# Fitting a nanobody to a DUF6314 protein

The target is a DUF6314 domain-containing protein from Alteromonadaceae, possibly just one domain of it. Its site spans several strands and nearby loops, mixing hydrophobic and charged side chains.

Target sequence: MNSNNSTGRDLETAATSGNGSPSCLEDFVGAWQLNRQILQSSGEAFLFKGQANFTWSDSHLLYHESGLVTAPDGRALQAERTYLWRQQASGKIDVLFDDNRYFHTFSTAEPRAEHLCGDDHYVVNYVIDHWPRWESTWQVTGPRKDYKMISLYQRA

Starting nanobody: DVQLVESGGGLVQPGGSLRLSCAASGRTLSSDDMGWFRQAPGKAREFVVAISSGGTTYDAVSLEGRFTISRDNAKNTVYLQINSLRPEDTAVYYCASEPLIDFGLILYDEAFRYWGQGTLVTVSS

This is the structural model for those sequences.
């Protein structure tokens, strides 16, 4: 009879049970390693390696990412982007561009959103059930766009 | 209809400077990501510099900081300042805009929806 099985299973169950998702905006605060792929329909990929930071600014989080993009032909670009994240009273999370224009809204219960930008259609899915590791996947389609962007986040 | 119109091209001496302008109509550029590209005769169009809607600039490392983008939202205009001009900078320069450019694609002209017709810069002694 192995009594340690109960302890090991309890730890594995706790590691895989209801503590695997964020519950509020505060859970995102801090620094993240960010690795991204942008997969073109041709099979070519752009790679990004860098970091993201969520810091409080009054009632919203300032999201700032920065890093190095490497194109399929080896050209490199230092790049960065800023968004604002805020939580509604309902618990939903709004993501805004850094000039306060609306981008999209998601929730931990329904971690999917859409954004229309002219004839281009952006669909994001957040994978947040292995917290604190999480990811976002954008599928982008339009007259001139057909690609998938996968961003993987880990605590820094 | 959206129009981007470049101006300011011309003949310049090596070592000189030139300022290109890109004026827009039919769309307010304050929310767009903007870029400058150039195409030398017989070459592919190449990325020069870009600016995000939030004001972050992106420079091609190979151009050694000689190209500076700026924006005047009140005039709905984007500028390209070119310094220390060299004969290899001879090209048609194009302004481009995109309401939302994905982070890693800014180097590629396919990421930009709207384009001007270009302005020629010639650098010769």
């Amino acid at each position: 009879m192995n009594s340690n099985n109960s302890t090991g299973r309890d730890l594995e169950t706790a590691a895989t049970s209801g503590n695997g998702s964020p519950s509020c905006l505060e859970d995102f605060v801090g620094a993240w390693q960010l690795n991204r792929q942008i997969l073109q329909s041709s099979g070519e990929a752009f790679l990004f390696k860098g970091q993201a930071n969520f810091t409080w600014s009054d009632s919203h989080l300032l999201y700032h990412e920065s890093g190095l993009v490497t194109a399929p032909d080896g050209r490199a670009l230092q790049a960065e982007r800023t968004y604002l994240w805020r939580q509604q009273a309902s618990g939903k999370i709004d993501v805004l561009f850094d000039d306060n224009r609306y981008f999209h809204t998601f929730s931990t219960a329904e971690p999917r959103a859409e954004h229309l930008c002219g004839d281009d259609h952006y669909v994001v899915n957040y994978v947040i059930d292995h917290w604190p590791r999480w990811e976002s996947t954008w599928q982008v389609t339009g007259p001139r766009k057909d690609y998938k962007m996968i961003s993987l986040y880990q605590r820094a | 209809d959206v129009q981007l119109v470049e101006s300011g091209g011309g003949l310049v001496q090596p070592g000189g400077s030139l300022r290109l302008s890109c004026a827009a109509s039919g769309r307010t550029l304050s929310s767009d990501d903007m870029g400058w590209f150039r195409q030398a005769p017989g070459k592919a169009r190449e990325f020069v510099v870009a600016i995000s809607s939030g004001g972050t600039t992106y420079d091609a490392v190979s151009l050694e900081g000689r190209f500076t983008i700026s924006r005047d939202n009140a005039k709905n205009t984007v500028y390209l300042q070119i310094n220390s001009l060299r004969p290899e900078d001879t090209a048609v320069y194009y302004c481009a805009s995109e309401p939302l450019i994905d982070f890693g694609l800014i180097l590629y002209d396919e990421a930009f929806r709207y384009w001007g017709q270009g302005t020629l810069v010639t650098v010769s002694s």

The binder is a 125-residue nanobody, numbered sequentially rather than by an antibody scheme. All structures and binding outcomes here are computational estimates, and none has been measured. Each trial makes replacements in the parent, the best binder so far, and is compared with it.

## The CDR loops across the site

Is this binder improved by Glu110→Leu in CDR3?

Result: It appears not; predicted binding worsens sharply. The backbone of Glu110 hydrogen-bonds to target Arg144, whereas the variant has no reliable pose. Leucine has the same backbone, so that bond alone does not explain the loss. Negative charge may matter near the arginine.

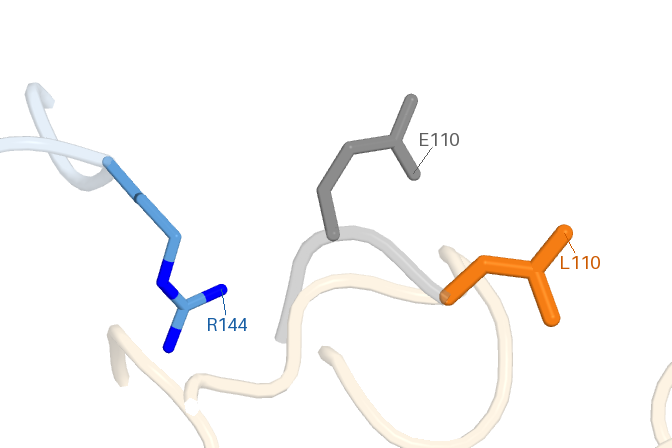
Glu110→Leu overlaid on the parent's pose near target Arg144, with the old side chain gray, the new one orange and target residues blue. In every panel, a dashed line is a polar contact in that particular model; a bond that most other predictions lack is treated as absent in the text.

Briefly: what do Ser31→Glu in CDR1 and Leu105→Arg in CDR3 do to predicted binding?

Result: They impair it severely. In the parent, Ser31 grazes target Arg101, and Leu105 rests on target Gln40, Phe46 and Tyr147. The variant cannot be placed confidently. A charge may suit leucine's largely hydrophobic niche poorly, though neither replacement is tested alone.

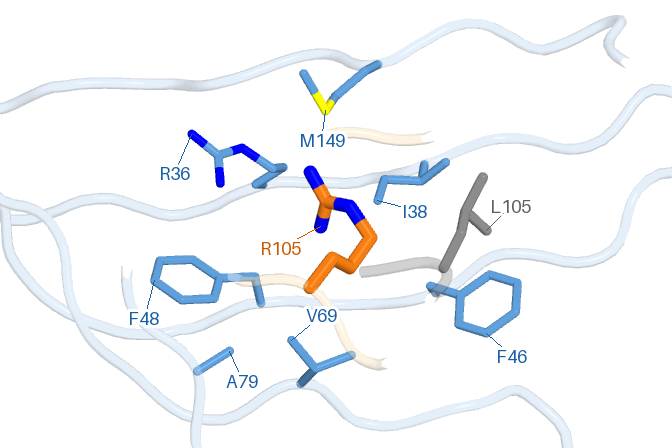
Leu105→Arg overlaid on the parent's pose, near target Ile38, Phe46 and Val69.

Is it true that Tyr58→Glu in CDR2, with Pro99→Ser and Leu107→Phe in CDR3, would leave predicted binding unaffected?

Result: No, it would drop steeply. Tyr58 lies against target Ala79, Leu107 against target Leu77, and Pro99 only brushes target Cys117. No dependable pose emerges for the variant. Trading an aromatic ring for a charge over a nonpolar surface is one plausible cause.

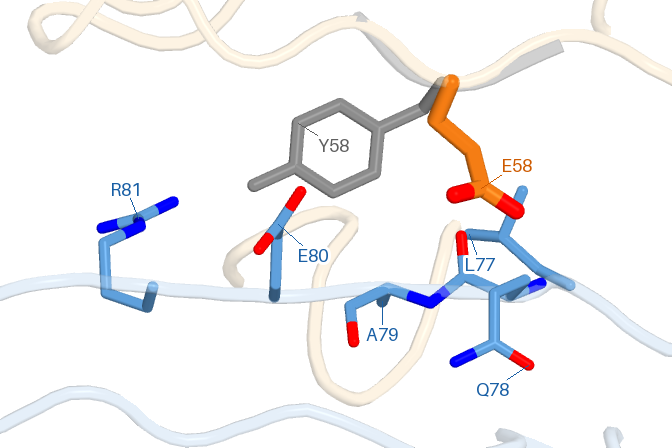
Tyr58→Glu overlaid on the parent's pose, beside target Leu77 through Arg81.

What would you expect from Ser31→Thr in CDR1, with Pro99→Gly and Phe103→Gly in CDR3?

Result: Expect much stronger binding, probably. The pose shifts. Phe103 lay against target Arg81; Gly103 instead makes a backbone hydrogen bond to target Gln40. Positions 31 and 99 lose their faint contacts. Binder Glu98 trades its salt bridge with target Arg144 for a backbone hydrogen bond, and binder Leu100 settles against that arginine. The glycines may let CDR3 bend into a better fit, but the credit belongs to the set. This variant becomes the parent.

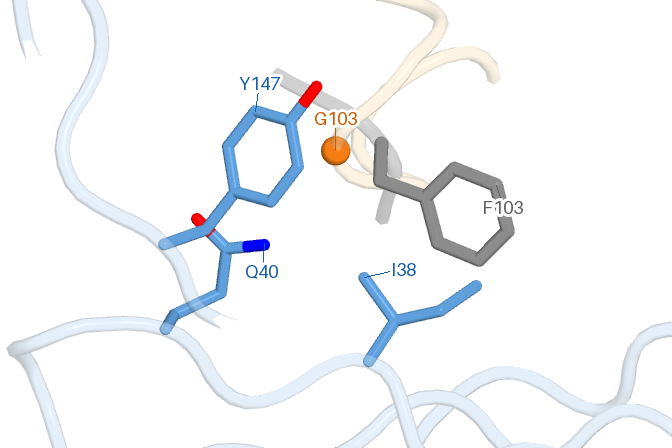
Phe103→Gly, with the old binder overlaid on the new pose, near target Ile38, Gln40 and Tyr147.

Is this binder improved by Tyr58→Ser in CDR2?

Result: It appears not; modelled binding is far weaker. Tyrosine covers target Ala79, while serine scarcely reaches target Gln78 and Ala79, and the pose moves. Serine keeps a hydroxyl but lacks the ring, which suggests that this position needs bulk to cover the strand.

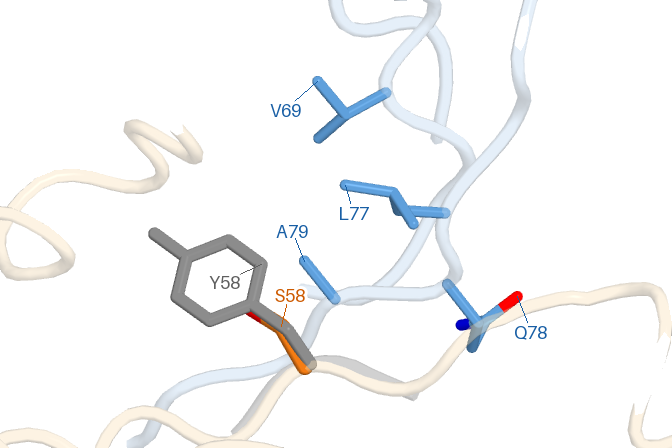
Tyr58→Ser beside target Val69, Leu77, Gln78 and Ala79.

## CDR3 from target Ile38 to Lys145

Briefly: what do Leu100→Ile and Ala111→Asp, both in CDR3, do to predicted binding?

Result: They improve it. Leu100 leans on target Arg144 and Lys145, and isoleucine keeps only the arginine. Ala111's backbone hydrogen bond to target Arg144 gives way to a light touch from aspartate. Binder Leu105 moves from target Gln40 to Ile38. These contacts do not clearly explain the gain, although an acid may suit the basic loop. Both replacements carry forward.

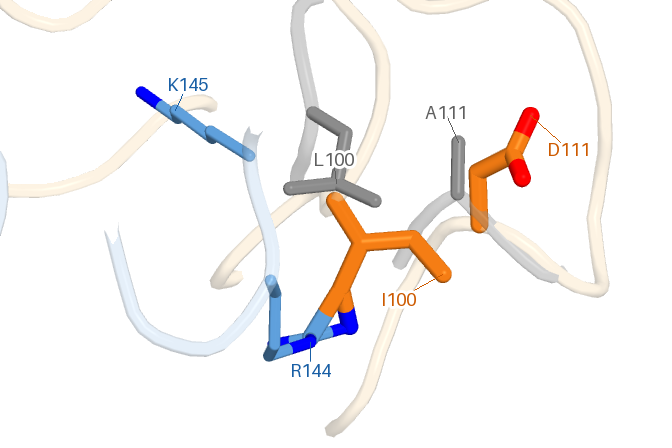
Leu100→Ile and Ala111→Asp near target Arg144 and Lys145.

Is it true that Asp33→Tyr in CDR1, Asp59→Leu in CDR2 and Asp102→Tyr in CDR3 would leave predicted binding unaffected?

Result: No, it would fall substantially. Position 33 loses its salt bridge to target Lys145, while position 59 keeps its backbone pairing with target Gln78. Asp102 only skims target Gln40 and Tyr147; tyrosine reaches target Phe97, Phe103, Cys117 and Tyr122. Binder Ile100 meanwhile leaves target Arg144. The new packing may not repay the removal of acids facing a site rich in basic residues.

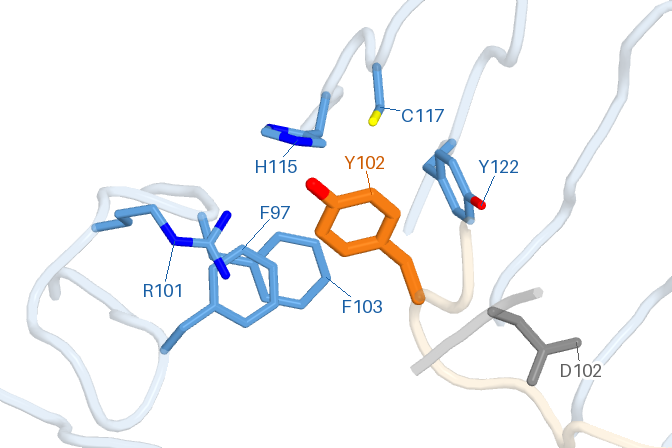
Asp102→Tyr, with the old binder overlaid on the new pose, near target Phe97, Phe103, Cys117 and Tyr122.

What would you expect from Gly103→Ser, Leu105→Ser and Asp111→Val, all in CDR3?

Result: Expect much weaker binding, most likely. Leu105 spans target Ile38, Phe46 and Val69, but serine retains only Phe46. Position 103 stays in faint contact, and Val111 loses touch with target Arg144. Uncovering the hydrophobic patch is a reasonable suspect, though the other replacements may contribute.

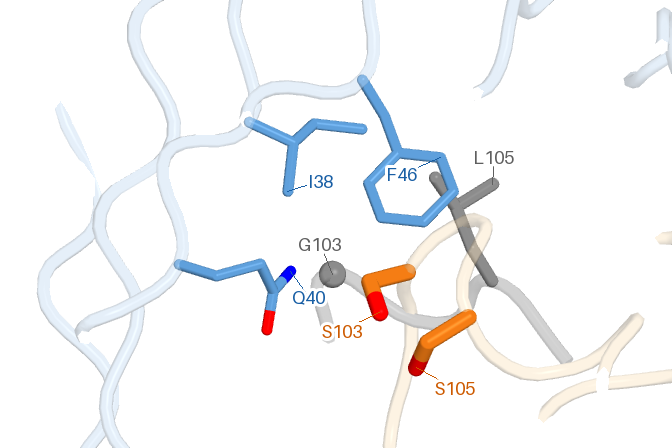
Leu105→Ser and Gly103→Ser, with the old binder overlaid on the new pose, near target Ile38, Gln40 and Phe46.

Is this binder improved by Ile101→Val in CDR3?

Result: It appears so; predicted binding strengthens. Isoleucine just brushes target Lys145, and valine makes no lasting contact. However, binder Ile100 gains packing on target Lys145 and Tyr147, and binder Tyr58 on target Val69, while binder Leu105 leaves target Ile38. The benefit seems indirect: a shorter side chain may let its neighbors settle. Val101 joins the parent.

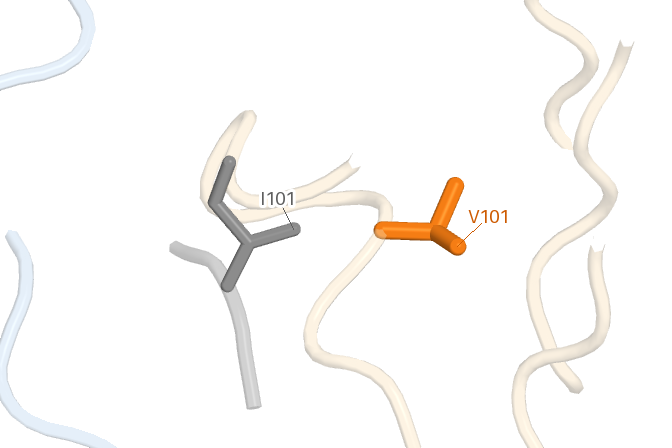
Ile101→Val, with the old binder overlaid on the new pose and no target residue close enough to draw.

## The polar edges of the site

Briefly: what do Ser53→Glu in CDR2, with Gly104→Ala and Tyr108→Ile in CDR3, do to predicted binding?

Result: They impair it. Glu53 keeps serine's backbone bond to target Arg101 and adds a salt bridge to target Lys145 and a hydrogen bond to target Tyr122, but approaches the like charge of target Asp120. Position 104 still grazes target Phe46. Ile108 cannot reproduce tyrosine's hydrogen bonds to target Asp73 and Arg75. That loss and the repulsion may outweigh the additions.

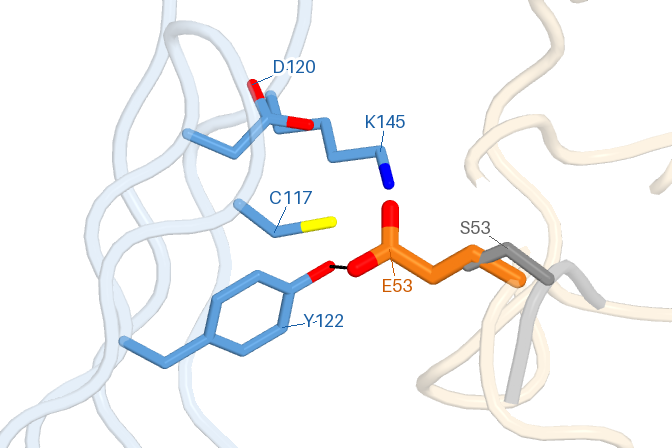
Ser53→Glu among target Cys117, Asp120, Tyr122 and Lys145.

Is it true that Gly99→Ala and Tyr108→Trp, both in CDR3, would leave predicted binding unaffected?

Result: No, it would drop markedly. Trp108 lies against target Phe46, Ala71 and Arg75 but forfeits the hydrogen bonds to target Asp73 and Arg75. Where Gly99 barely meets target Arg144, Ala99 bonds to it through the backbone, while binder Glu98 loses its own such bond. Isoleucine and tryptophan both lack tyrosine's hydroxyl, hinting that it matters at 108, though neither is tried alone.

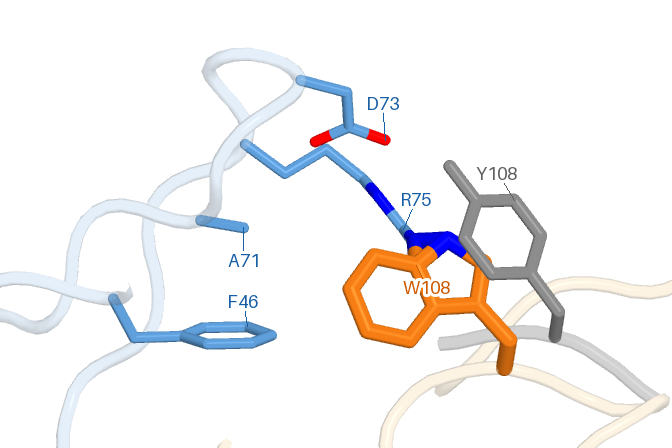
Tyr108→Trp beside target Phe46, Ala71, Asp73 and Arg75.

What would you expect from Gly99→Tyr and Leu105→His, both in CDR3?

Result: Expect far weaker binding, probably. His105 hydrogen-bonds to target Gln40 but gives up leucine's contact with target Phe46. Tyr99 only brushes target Asp120 and Lys145. Binder Ile100 comes off target Arg144, and binder Arg113 approaches that like charge. Bulk at 99 may distort the loop, and polarity at 105 may again be costly.

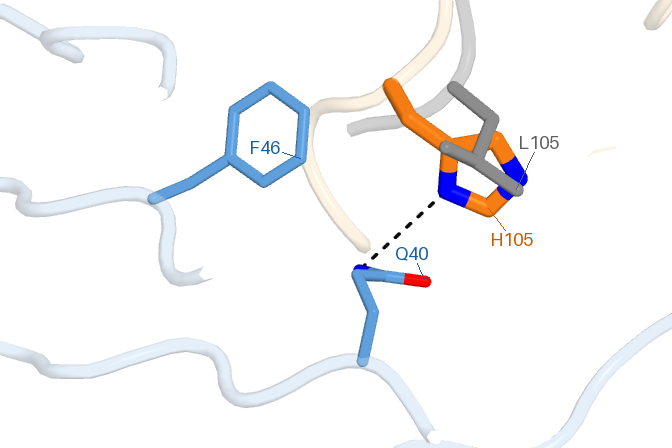
Leu105→His beside target Gln40 and Phe46.

Is this binder improved by Ser30→Asp in CDR1?

Result: It appears not; predicted binding hardly changes. A glancing contact with target Arg101 becomes a backbone hydrogen bond, but no salt bridge appears. Such a bond may add little where water can compete for it. The parent keeps Ser30.

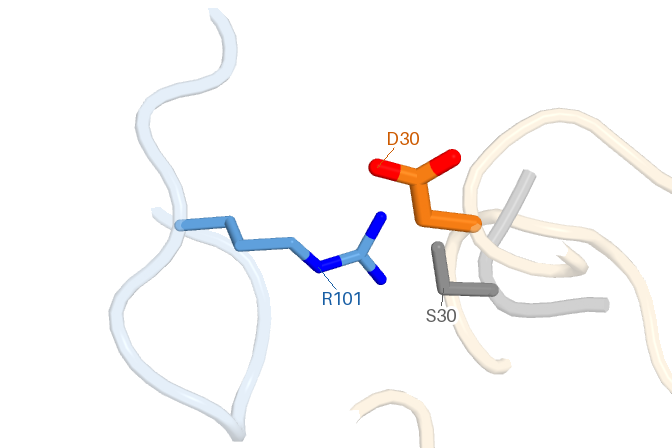
Ser30→Asp next to target Arg101.

## Around the strand bearing target Arg81

Briefly: what do Asp33→Leu in CDR1, with Gly99→Thr and Gly104→Asn in CDR3, do to predicted binding?

Result: They impair it greatly. Asn104 exchanges glycine's faint touch on target Phe46 for a hydrogen bond to target Arg81 and packing on target Tyr147 and Met149. Leu33 loses touch with target Lys145, and Thr99 grazes target Cys117 instead of Arg144. The pose shifts, breaking backbone bonds from binder Ser53 to target Arg101 and binder Thr57 to target Glu80. Filling the glycine positions may push CDR2 out of place.

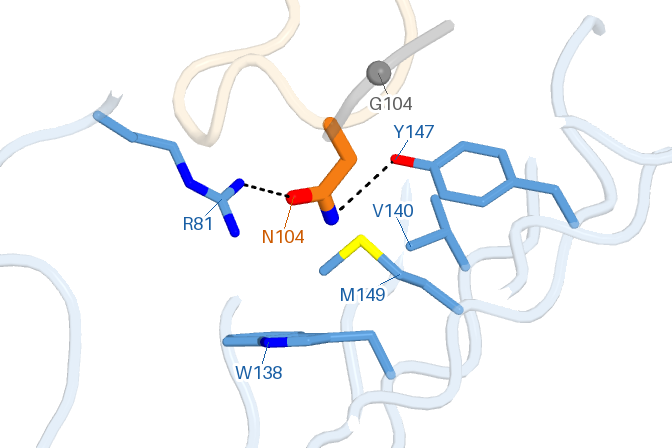
Gly104→Asn, with the old binder overlaid on the new pose, near target Arg81, Tyr147 and Met149.

Is it true that Thr56→Ser in CDR2, with Ile106→Pro and Leu107→Val in CDR3, would leave predicted binding unaffected?

Result: Yes, essentially unaffected. Ser56 adds a hydrogen bond to threonine's packing on target Arg81. Pro106 still meets target Leu77, and Val107 still meets target Arg75 and Leu77. Binder framework residue Val61, however, loses its hold on target Ala76 and Gln78. Gains and losses may cancel, and the parent stays unchanged.

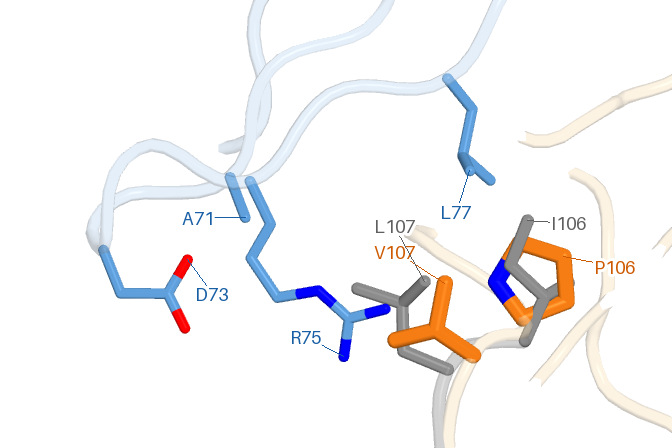
Leu107→Val and Ile106→Pro near target Ala71, Asp73, Arg75 and Leu77.

What would you expect from Asp33→Pro in CDR1 and Asp102→Phe in CDR3?

Result: Expect much weaker binding, most likely. Pro33 loses aspartate's light contact with target Lys145. Phe102 presses against target Phe103, Tyr122, Trp138 and Met149, where aspartate made only faint contacts, but binder Tyr58 slips off target Val69 and Leu77. A ring at 102 may disturb packing elsewhere, although both aromatic variants also remove Asp33.

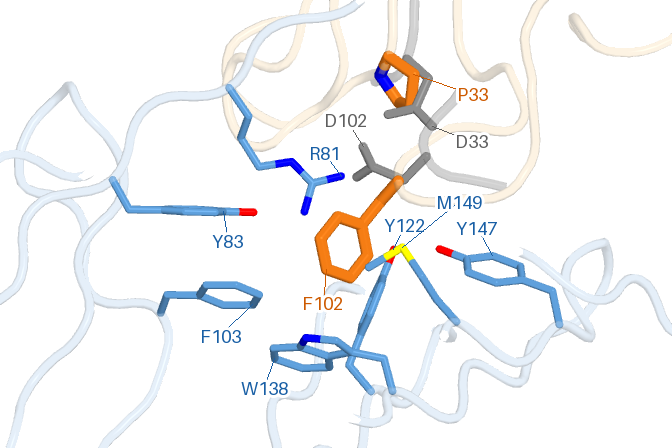
Asp102→Phe and Asp33→Pro, with target Phe103, Tyr122, Trp138 and Met149 among the residues drawn.

Is this binder improved by Thr56→Ser alone, in CDR2?

Result: It appears so; modelled binding is stronger. Serine keeps the packing on target Arg81 and adds a hydrogen bond. Binder Tyr58 now hydrogen-bonds to the same arginine, and binder Asp102 forms a salt bridge with it, although Tyr58 leaves target Leu77. Removing threonine's methyl may make room for this polar network. Ser56 is kept, and the earlier tie suggests that Pro106 and Val107 together offset its benefit.

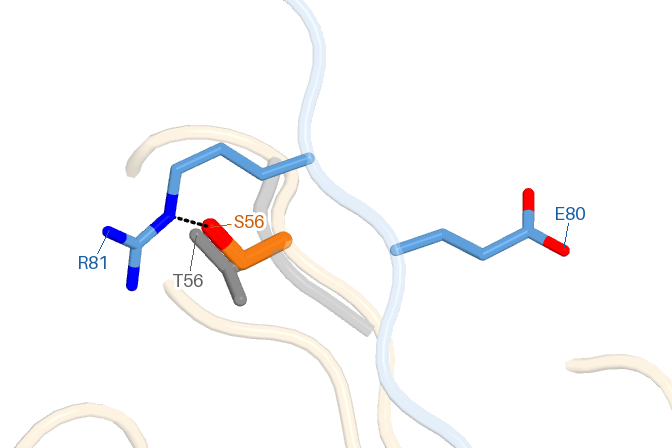
Thr56→Ser beside target Glu80 and Arg81.

## The whole interface

This last variant is the best overall, with a confidently modelled interface and predicted binding far better than the starting nanobody's. It carries Ser31→Thr, Thr56→Ser, Pro99→Gly, Leu100→Ile, Ile101→Val, Phe103→Gly and Ala111→Asp.

Final nanobody: DVQLVESGGGLVQPGGSLRLSCAASGRTLSTDDMGWFRQAPGKAREFVVAISSGGSTYDAVSLEGRFTISRDNAKNTVYLQINSLRPEDTAVYYCASEGIVDGGLILYDEDFRYWGQGTLVTVSS

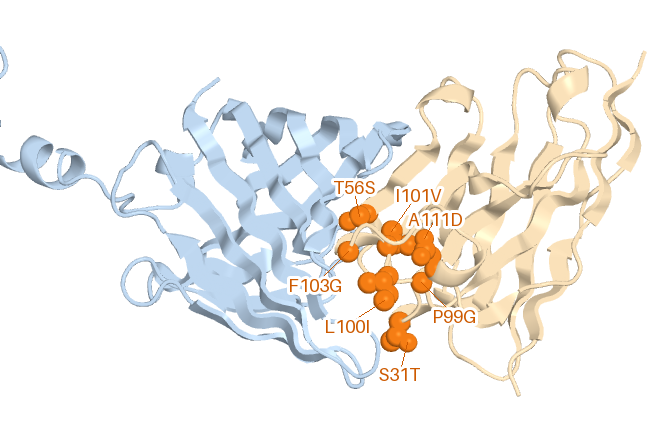
The final complex, with the target pale blue, the binder pale orange and side chains that differ from the start as orange spheres.

The predictions favor a binder whose Thr57, Asp59 and Val61 pair backbone to backbone with target Glu80, Gln78 and Ala76. Beside that strand, they favor a small hydroxyl at binder position 56, tyrosine at 58 and an acid at 102, all engaging target Arg81.

In CDR3, they favor aliphatic side chains: Ile100 against target Arg144, Lys145 and Tyr147, Leu105 against target Phe46, and Ile106 and Leu107 against target Leu77. Binder Tyr108 supplies hydrogen bonds to target Asp73 and Arg75. The loop appears to prefer glycines at 99, 103 and 104, and valine over isoleucine at 101.

The clearest changes to avoid are serine at binder position 58 and leucine at 110. On evidence from combined replacements only, the predictions also disfavor polar residues at 105, aromatics at 102, and the loss of Asp33 or Tyr108. New local contacts often fail to help when the rest of the binder slips.